# Nanobody design against a Flavobacterium periplasmic heavy metal sensor

Target, the periplasmic heavy metal sensor from Flavobacterium: MLAFTINANAQENKSNAQENAKKESLELAQVVGISGTQVADFERLFEMKNQTLEIQDLSVERRTEMTRIVDLKIRASLTAEQMAKLEANTALYNKLVGKQPEKK

Starting nanobody, numbered sequentially along the chain: QVQLQESGGGLVQAGESLRLSCAASGGTSSISVMGWFRQAPGKEREFVASIRWSSGSTYAMDFVKGRFTISRDNSKNTLYLQMNSLKPEDTAVYYCAADKVYLAPNVAEVWGYWGQGTQVTVSS

Computed backbone of the complex, before any changes:
Amino acid sequence: MLAFTINANAQENKSNAQENAKKESLELAQVVGISGTQVADFERLFEMKNQTLEIQDLSVERRTEMTRIVDLKIRASLTAEQMAKLEANTALYNKLVGKQPEKK
Amino acid sequence: QVQLQESGGGLVQAGESLRLSCAASGGTSSISVMGWFRQAPGKEREFVASIRWSSGSTYAMDFVKGRFTISRDNSKNTLYLQMNSLKPEDTAVYYCAADKVYLAPNVAEVWGYWGQGTQVTVSS
């Protein structure tokens, strides 16, 4: 038996960024319908977005640039029909691009 | 930080061939896609072809299909572009690019790493 069960669990642990990215990619797939290959590619995109959001003292400028690039990759990767479905789900869309909530 | 260096450009006559190379160095283990863009004087940077680094799957624009072949050598972290049947309209600076995420390879603005470019000139 492994003397440290923690070692086996640590080997299996995922960061919150990676775990959330998998969920986000699957949510995208459910809303717009993407291929299995796209699910993996979008998971990588959302993981990098989530890692950026975890940066201590993340500047507004850096976050805005991240949101712009993520949005461009999404829009360039989806058909117009798929993008319309995503745009109709404003909460999901804003979460996927890492947009700051707007003030009311 | 990933660094890219292109080579192999030059002056050729229409119908001839050139082979471009792009050597990648620095944190290359994170690269998911590499590709080629080109820019003619006074024009926007234009996507030519890309290769998914893990699988070797390629994607190329129709205007070069059948004439250009993108390939890679994983042992050397080197990207290639074999350009056959060159035409004067192929005259441009050719740029190697790389990115950590394989999405939207035809959109220049989303690529994170760029070489300095190599000139290809095709005389009529």

Every structure and effect described here comes from a computed prediction of the interface, and none is measured.

## 1. Y102T/L103I

Y102T/L103I, in CDR3, yields a binder predicted to grip the target less firmly than the starting nanobody, which remains the incumbent, or best design so far. Binder Y102 lies against target D41, which the shorter threonine hardly reaches. Isoleucine at 103 keeps the leucine's contacts with target D41, F42, L45 and K73. The lost ring is therefore the likelier cause, although this design does not separate the two replacements.

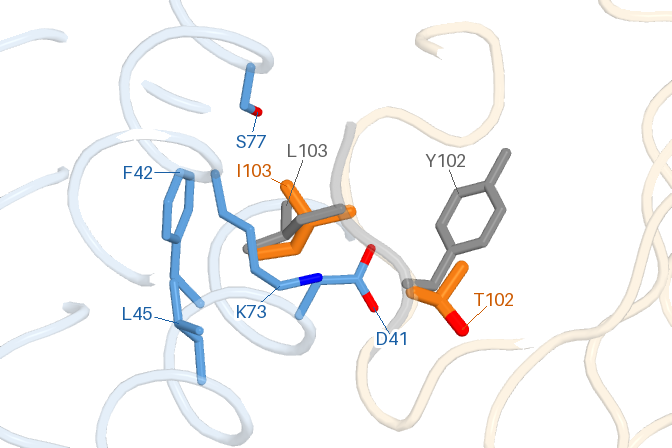
Y102T/L103I beside target D41, F42, L45, K73 and S77, with old side chains in gray, new ones in orange and target residues in blue. The close-ups each come from a single predicted structure, whose polar contacts are dashed; the discussion ignores those that don't recur across predictions.

## 2. S30G/Y102V

Relative to the incumbent, S30G/Y102V makes the nanobody a poorer binder in the prediction. In CDR1, binder S30 only brushes target R44, whereas glycine forms a backbone hydrogen bond to it. Valine at 102, like threonine, gives up most of the contact with target D41. Both designs carry a second replacement, but together they suggest that a short, branched side chain at 102 lacks the necessary reach.

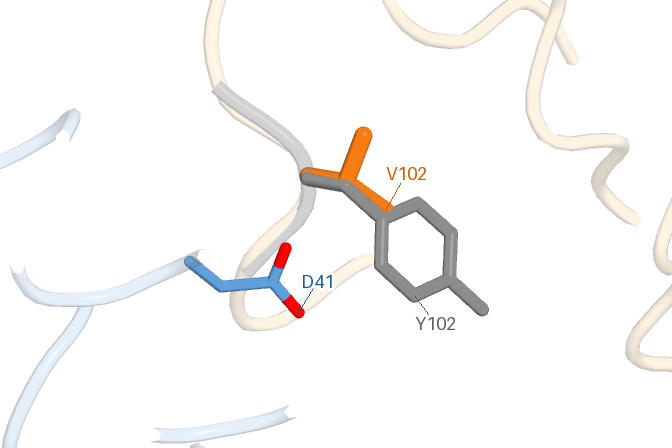
Y102V beside target D41.

## 3. K100S/V101K

K100S/V101K is expected to leave the nanobody binding far less tightly than the incumbent. In CDR3, binder K100 rests on target M48, while V101 sits against target R44, L45 and M48 and makes a backbone hydrogen bond to target K73. The variant cannot be placed reliably, so its contacts are unknown. Shortening residue 100 may remove packing, and lysine at 101 may force a charge against a largely nonpolar patch flanked by positive residues.

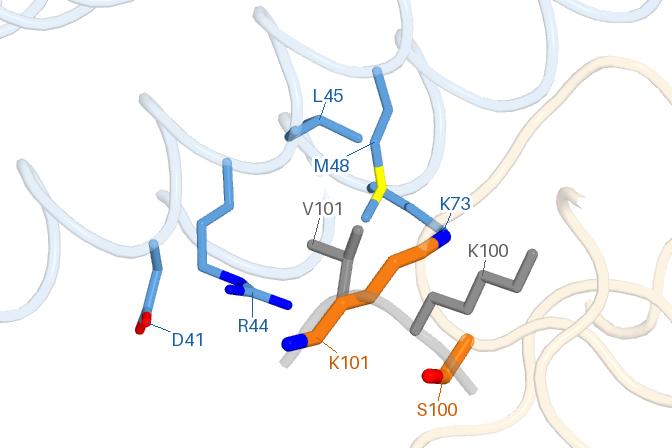
K100S/V101K with target D41, R44, L45, M48 and K73.

## 4. V101E/V110M

In the incumbent, V101E/V110M sharply reduces predicted binding. Both CDR3 valines touch the target: V101 around target L45 and M48, and V110 at target L72 and K73. No dependable bound arrangement emerges after the change. Glutamate may be costly to bury at 101, though the longer methionine at 110 could also contribute.

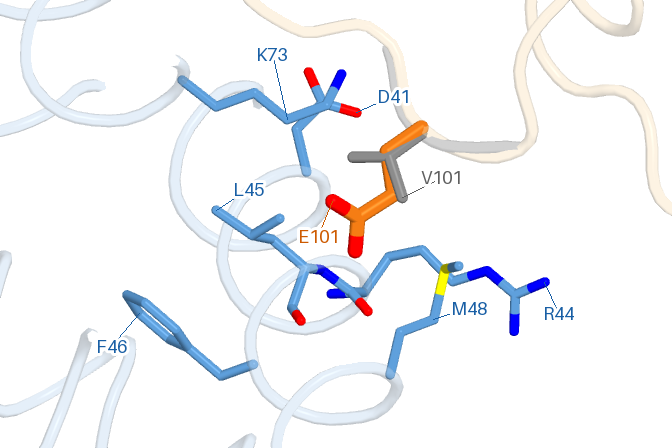
V101E laid onto the incumbent's pose, with target D41, R44, L45, F46, M48 and K73.

## 5. V101D

V101D alone yields a binder modelled to grip the target far less firmly than the incumbent. The aspartate touches target L45 and K73 and forms a salt bridge with the latter. However, the valine's packing against target R44 and M48 disappears, and binder A104 loses its contact with target A76. The new ion pair apparently cannot pay for putting a charge in place of a nonpolar side chain, a reading that also fits the lysine and glutamate designs.

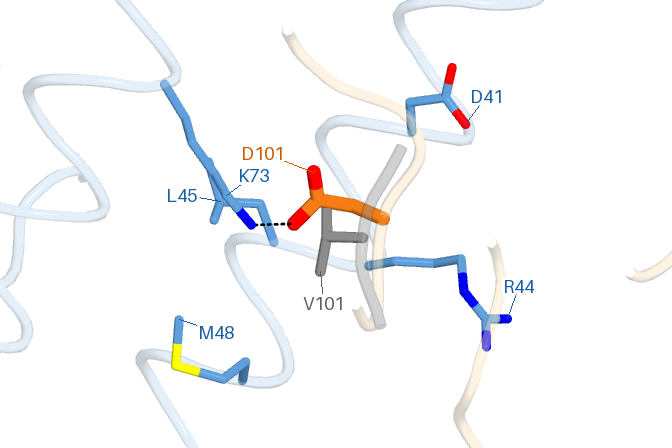
V101D with target D41, R44, L45, M48 and K73.

## 6. L103T

Relative to the incumbent, L103T is predicted to make the nanobody a much poorer binder. This CDR3 leucine nestles among target D41, F42, L45 and K73, and with threonine the model finds no convincing placement. Threonine is shorter and carries a hydroxyl, so it probably covers the nonpolar surfaces of target F42 and L45 poorly.

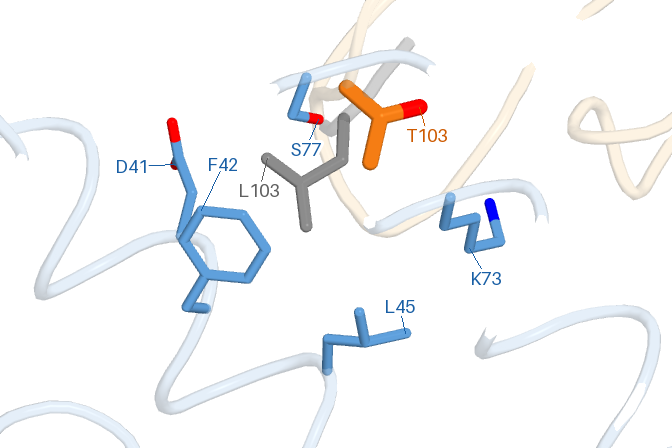
L103T with target D41, F42, L45, K73 and S77.

## 7. R52E

R52E is expected to leave the nanobody binding much less tightly than the incumbent. Binder R52, in CDR2, forms a salt bridge with target D41. The variant's position on the target is too uncertain to show contacts, but the chemistry suggests a reason: reversing the charge removes an attraction and would bring two carboxylates close together.

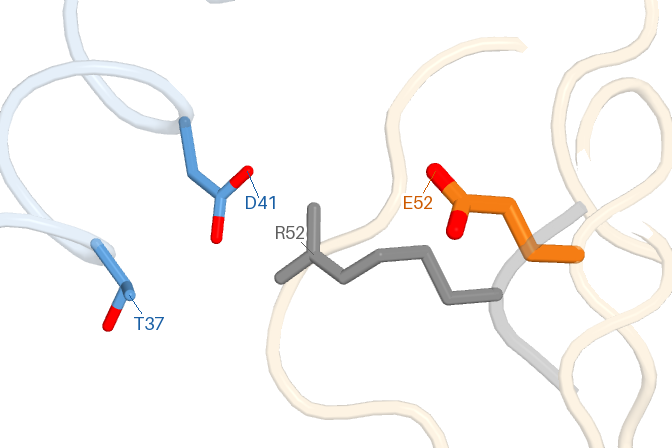
R52E near target T37 and D41.

## 8. S32Q/V107K

S32Q/V107K boosts predicted binding over the starting nanobody, and this design becomes the incumbent. In CDR3, binder V107 only grazes target A76, whereas lysine lies against it and donates a hydrogen bond to its backbone. Neither serine nor glutamine at CDR1 position 32 makes a consistent contact here. Elsewhere, binder V101 loses its packing against target M48, and binder V110 against target L72. The lysine's reach plausibly explains the gain, but neither replacement is tested alone.

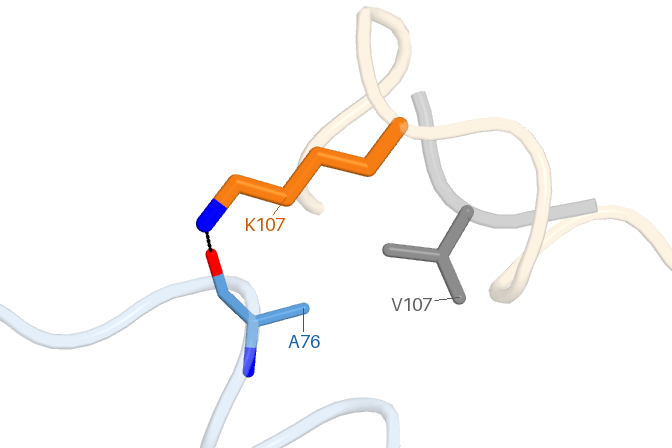
V107K beside target A76.

## 9. D99E

D99E yields a binder computed to grip the target less firmly than the new incumbent. Both acids at this CDR3 position form a salt bridge with target K73. With glutamate, binder V101 regains target M48, while binder L103 loses a contact that the incumbent makes with target S77. The extra methylene may shift the loop to preserve the ion pair, suggesting that length matters here as well as charge.

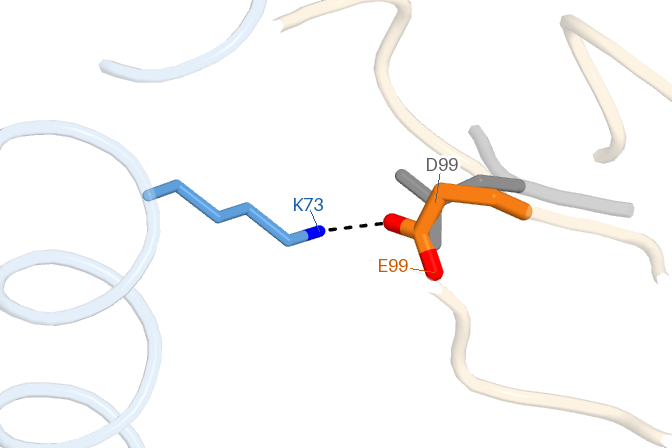
D99E beside target K73.

## 10. K107D/E109K

Relative to the incumbent, K107D/E109K makes the nanobody a poorer binder in the model. Aspartate at 107 loses the hydrogen bond to the backbone of target A76 and most of the packing there. Binder E109, also in CDR3, rests against target L72, which its lysine replacement scarcely meets. Binder V110 recovers contact with L72, apparently without making up the difference. Either replacement could be responsible; aspartate, in particular, has neither the length nor the hydrogen bond donor of a lysine side chain.

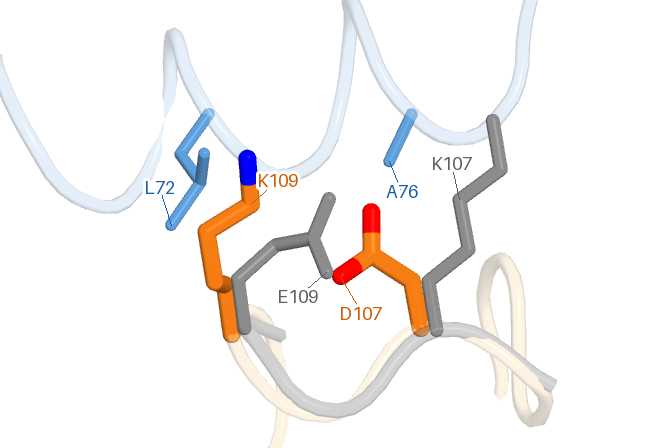
K107D/E109K with target L72 and A76.

## 11. Y102R

Y102R is expected to leave the nanobody binding about as tightly as the incumbent, so the tyrosine stays. Arginine exchanges the ring's packing against target D41 for a salt bridge. Binder V101 also picks up target M48, and binder L103 loses target S77. Taken with the threonine and valine designs, this suggests that position 102 needs a side chain long enough to engage D41, with more than one chemistry acceptable.

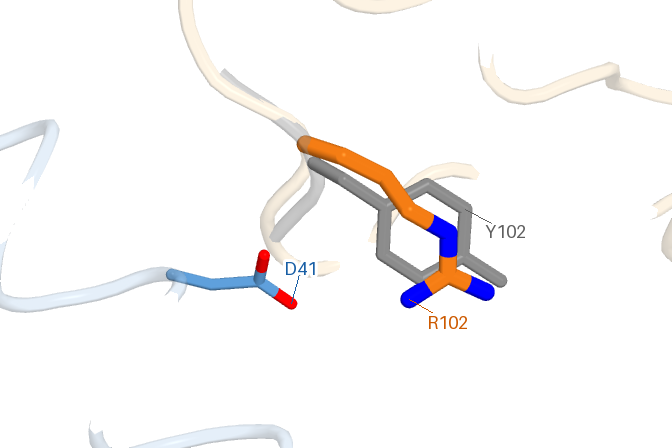
Y102R beside target D41.

## 12. K100W/N106T

In the incumbent, K100W/N106T boosts computed binding, and both CDR3 replacements are carried forward alongside S32Q/V107K. By this stage binder K100 only skims target M48. Tryptophan spreads over target L45, M48 and K73, and the residue makes a backbone hydrogen bond to target R44. Neighboring binder V101 gains packing against target K73, while position 106 has no lasting contact before or after. The broad indole seems well suited to this nonpolar helical surface, though a contribution from N106T cannot be excluded.

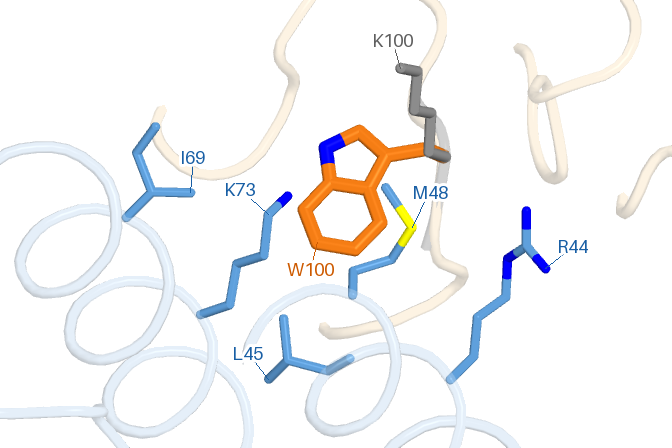
K100W with target R44, L45, M48, I69 and K73.

## 13. S55G

S55G yields a binder predicted to grip the target about as firmly as the incumbent, and it is not kept. Neither serine nor glycine at this CDR2 position holds a contact with the target, which fits the lack of a clear effect.

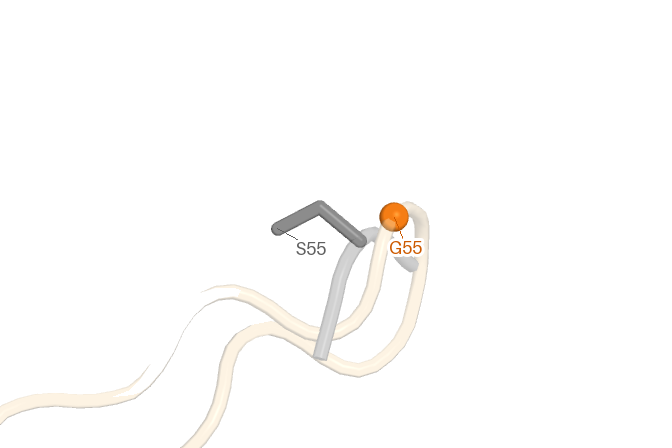
S55G, with no target residue near enough to be drawn.

## 14. W111Y

Relative to the incumbent, W111Y makes the nanobody a better binder in the prediction, and this design takes its place. Neither aromatic residue at this CDR3 position touches the target consistently. The contact gained lies elsewhere, in a backbone hydrogen bond between binder S30 and target R44. An indirect effect on loop shape is possible, but the contacts do not show how the gain arises.

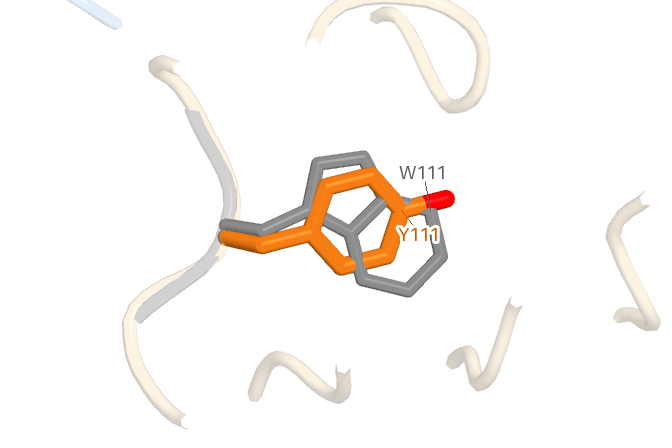
W111Y, with no target residue near enough to be drawn.

## 15. R52E/K107F

R52E/K107F is expected to leave the nanobody binding far less tightly than the incumbent. It removes the arginine that pairs with target D41 and the lysine that hydrogen-bonds to the backbone of target A76, and no trustworthy bound structure results. R52E alone is already very damaging in design 7, so this result says little about phenylalanine at 107.

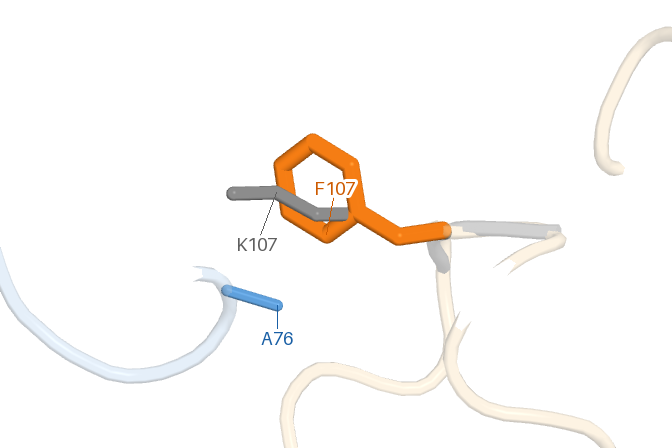
K107F laid onto the incumbent's pose, beside target A76.

## 16. L103P

In the incumbent, L103P greatly reduces modelled binding. Binder L103 now sits against target D41, F42, L45 and S77, whereas the proline variant has no well-defined position on the target. Proline offers less nonpolar reach and restricts the backbone, so it may both vacate the site and distort CDR3.

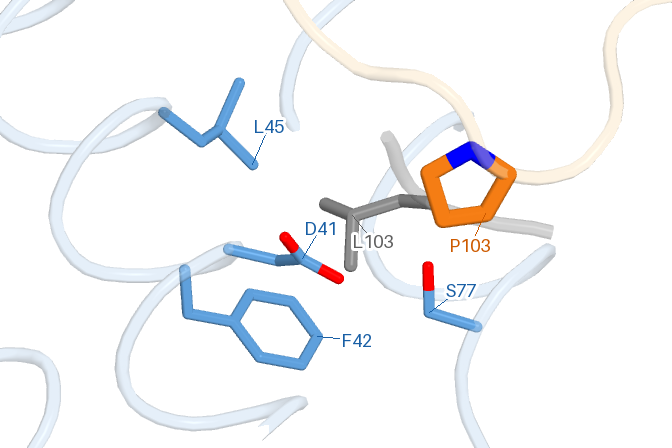
L103P with target D41, F42, L45 and S77.

## 17. L103I

L103I alone yields a binder predicted to grip the target about as firmly as the incumbent, which keeps its leucine. Isoleucine retains target D41, F42 and L45 and touches target K73 in place of S77. Binder A104 takes up the contact with S77, and binder V110 gains packing against K73. A hydrophobic side chain of leucine's size appears sufficient. This also points to Y102T as the liability in design 1, although the surrounding sequence now differs.

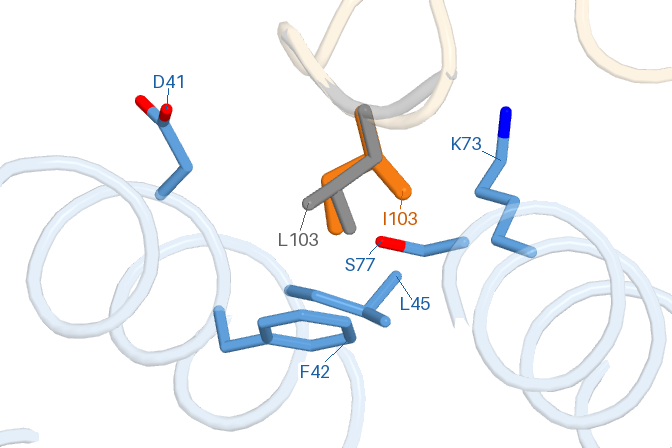
L103I with target D41, F42, L45, K73 and S77.

## 18. V101I

Relative to the incumbent, V101I makes the nanobody a poorer binder in the model. Valine lies against target L45 and K73, while isoleucine lies against target R44 and L45. Binder S30 loses its backbone hydrogen bond to target R44, and binder L103 its contact with target S77. One extra carbon seems enough to disturb the fit, so nonpolar character alone is probably insufficient at 101.

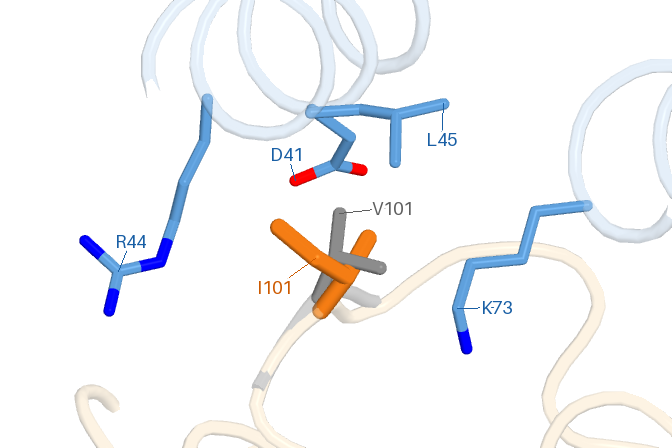
V101I with target D41, R44, L45 and K73.

## The resulting nanobody

The best overall is design 14, which carries S32Q/K100W/N106T/V107K/W111Y. It is predicted to bind far better than the starting nanobody, and its interface is modelled with confidence.

Final sequence: QVQLQESGGGLVQAGESLRLSCAASGGTSSIQVMGWFRQAPGKEREFVASIRWSSGSTYAMDFVKGRFTISRDNSKNTLYLQMNSLKPEDTAVYYCAADWVYLAPTKAEVYGYWGQGTQVTVSS

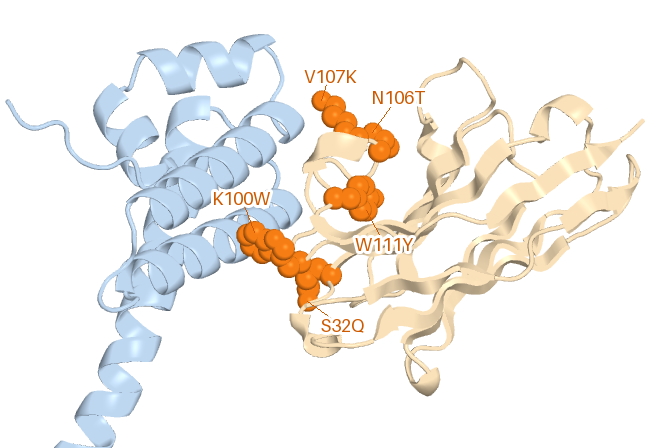
The whole final complex, with the target in pale blue, the binder in pale orange and side chains that differ from the start as orange spheres.

## What this target wants from a binder

The predictions favor a CDR3 that covers the nonpolar helical surface at target F42, L45 and M48. In the best design, the binder does this with a broad tryptophan at 100, a compact valine at 101 and leucine at 103, where isoleucine serves about equally well.

Around that core, they favor complementary charges: binder R52 against target D41, and binder D99 against target K73. Binder position 102 appears to need the reach of tyrosine or arginine to engage target D41. At the edge, binder K107 reaches the backbone of target A76, while binder E109 and V110 rest on target L72. Binder S30 and Q32 meet target R44 in the final model, and tyrosine is preferred to tryptophan at binder position 111 despite making no steady contact.

In the binder, the predictions argue most strongly against a charge at 101, threonine or proline at 103, and charge reversal at 52. Short side chains at 102 and the K107D/E109K swap also look unfavorable, as does adding even a single carbon through D99E or V101I.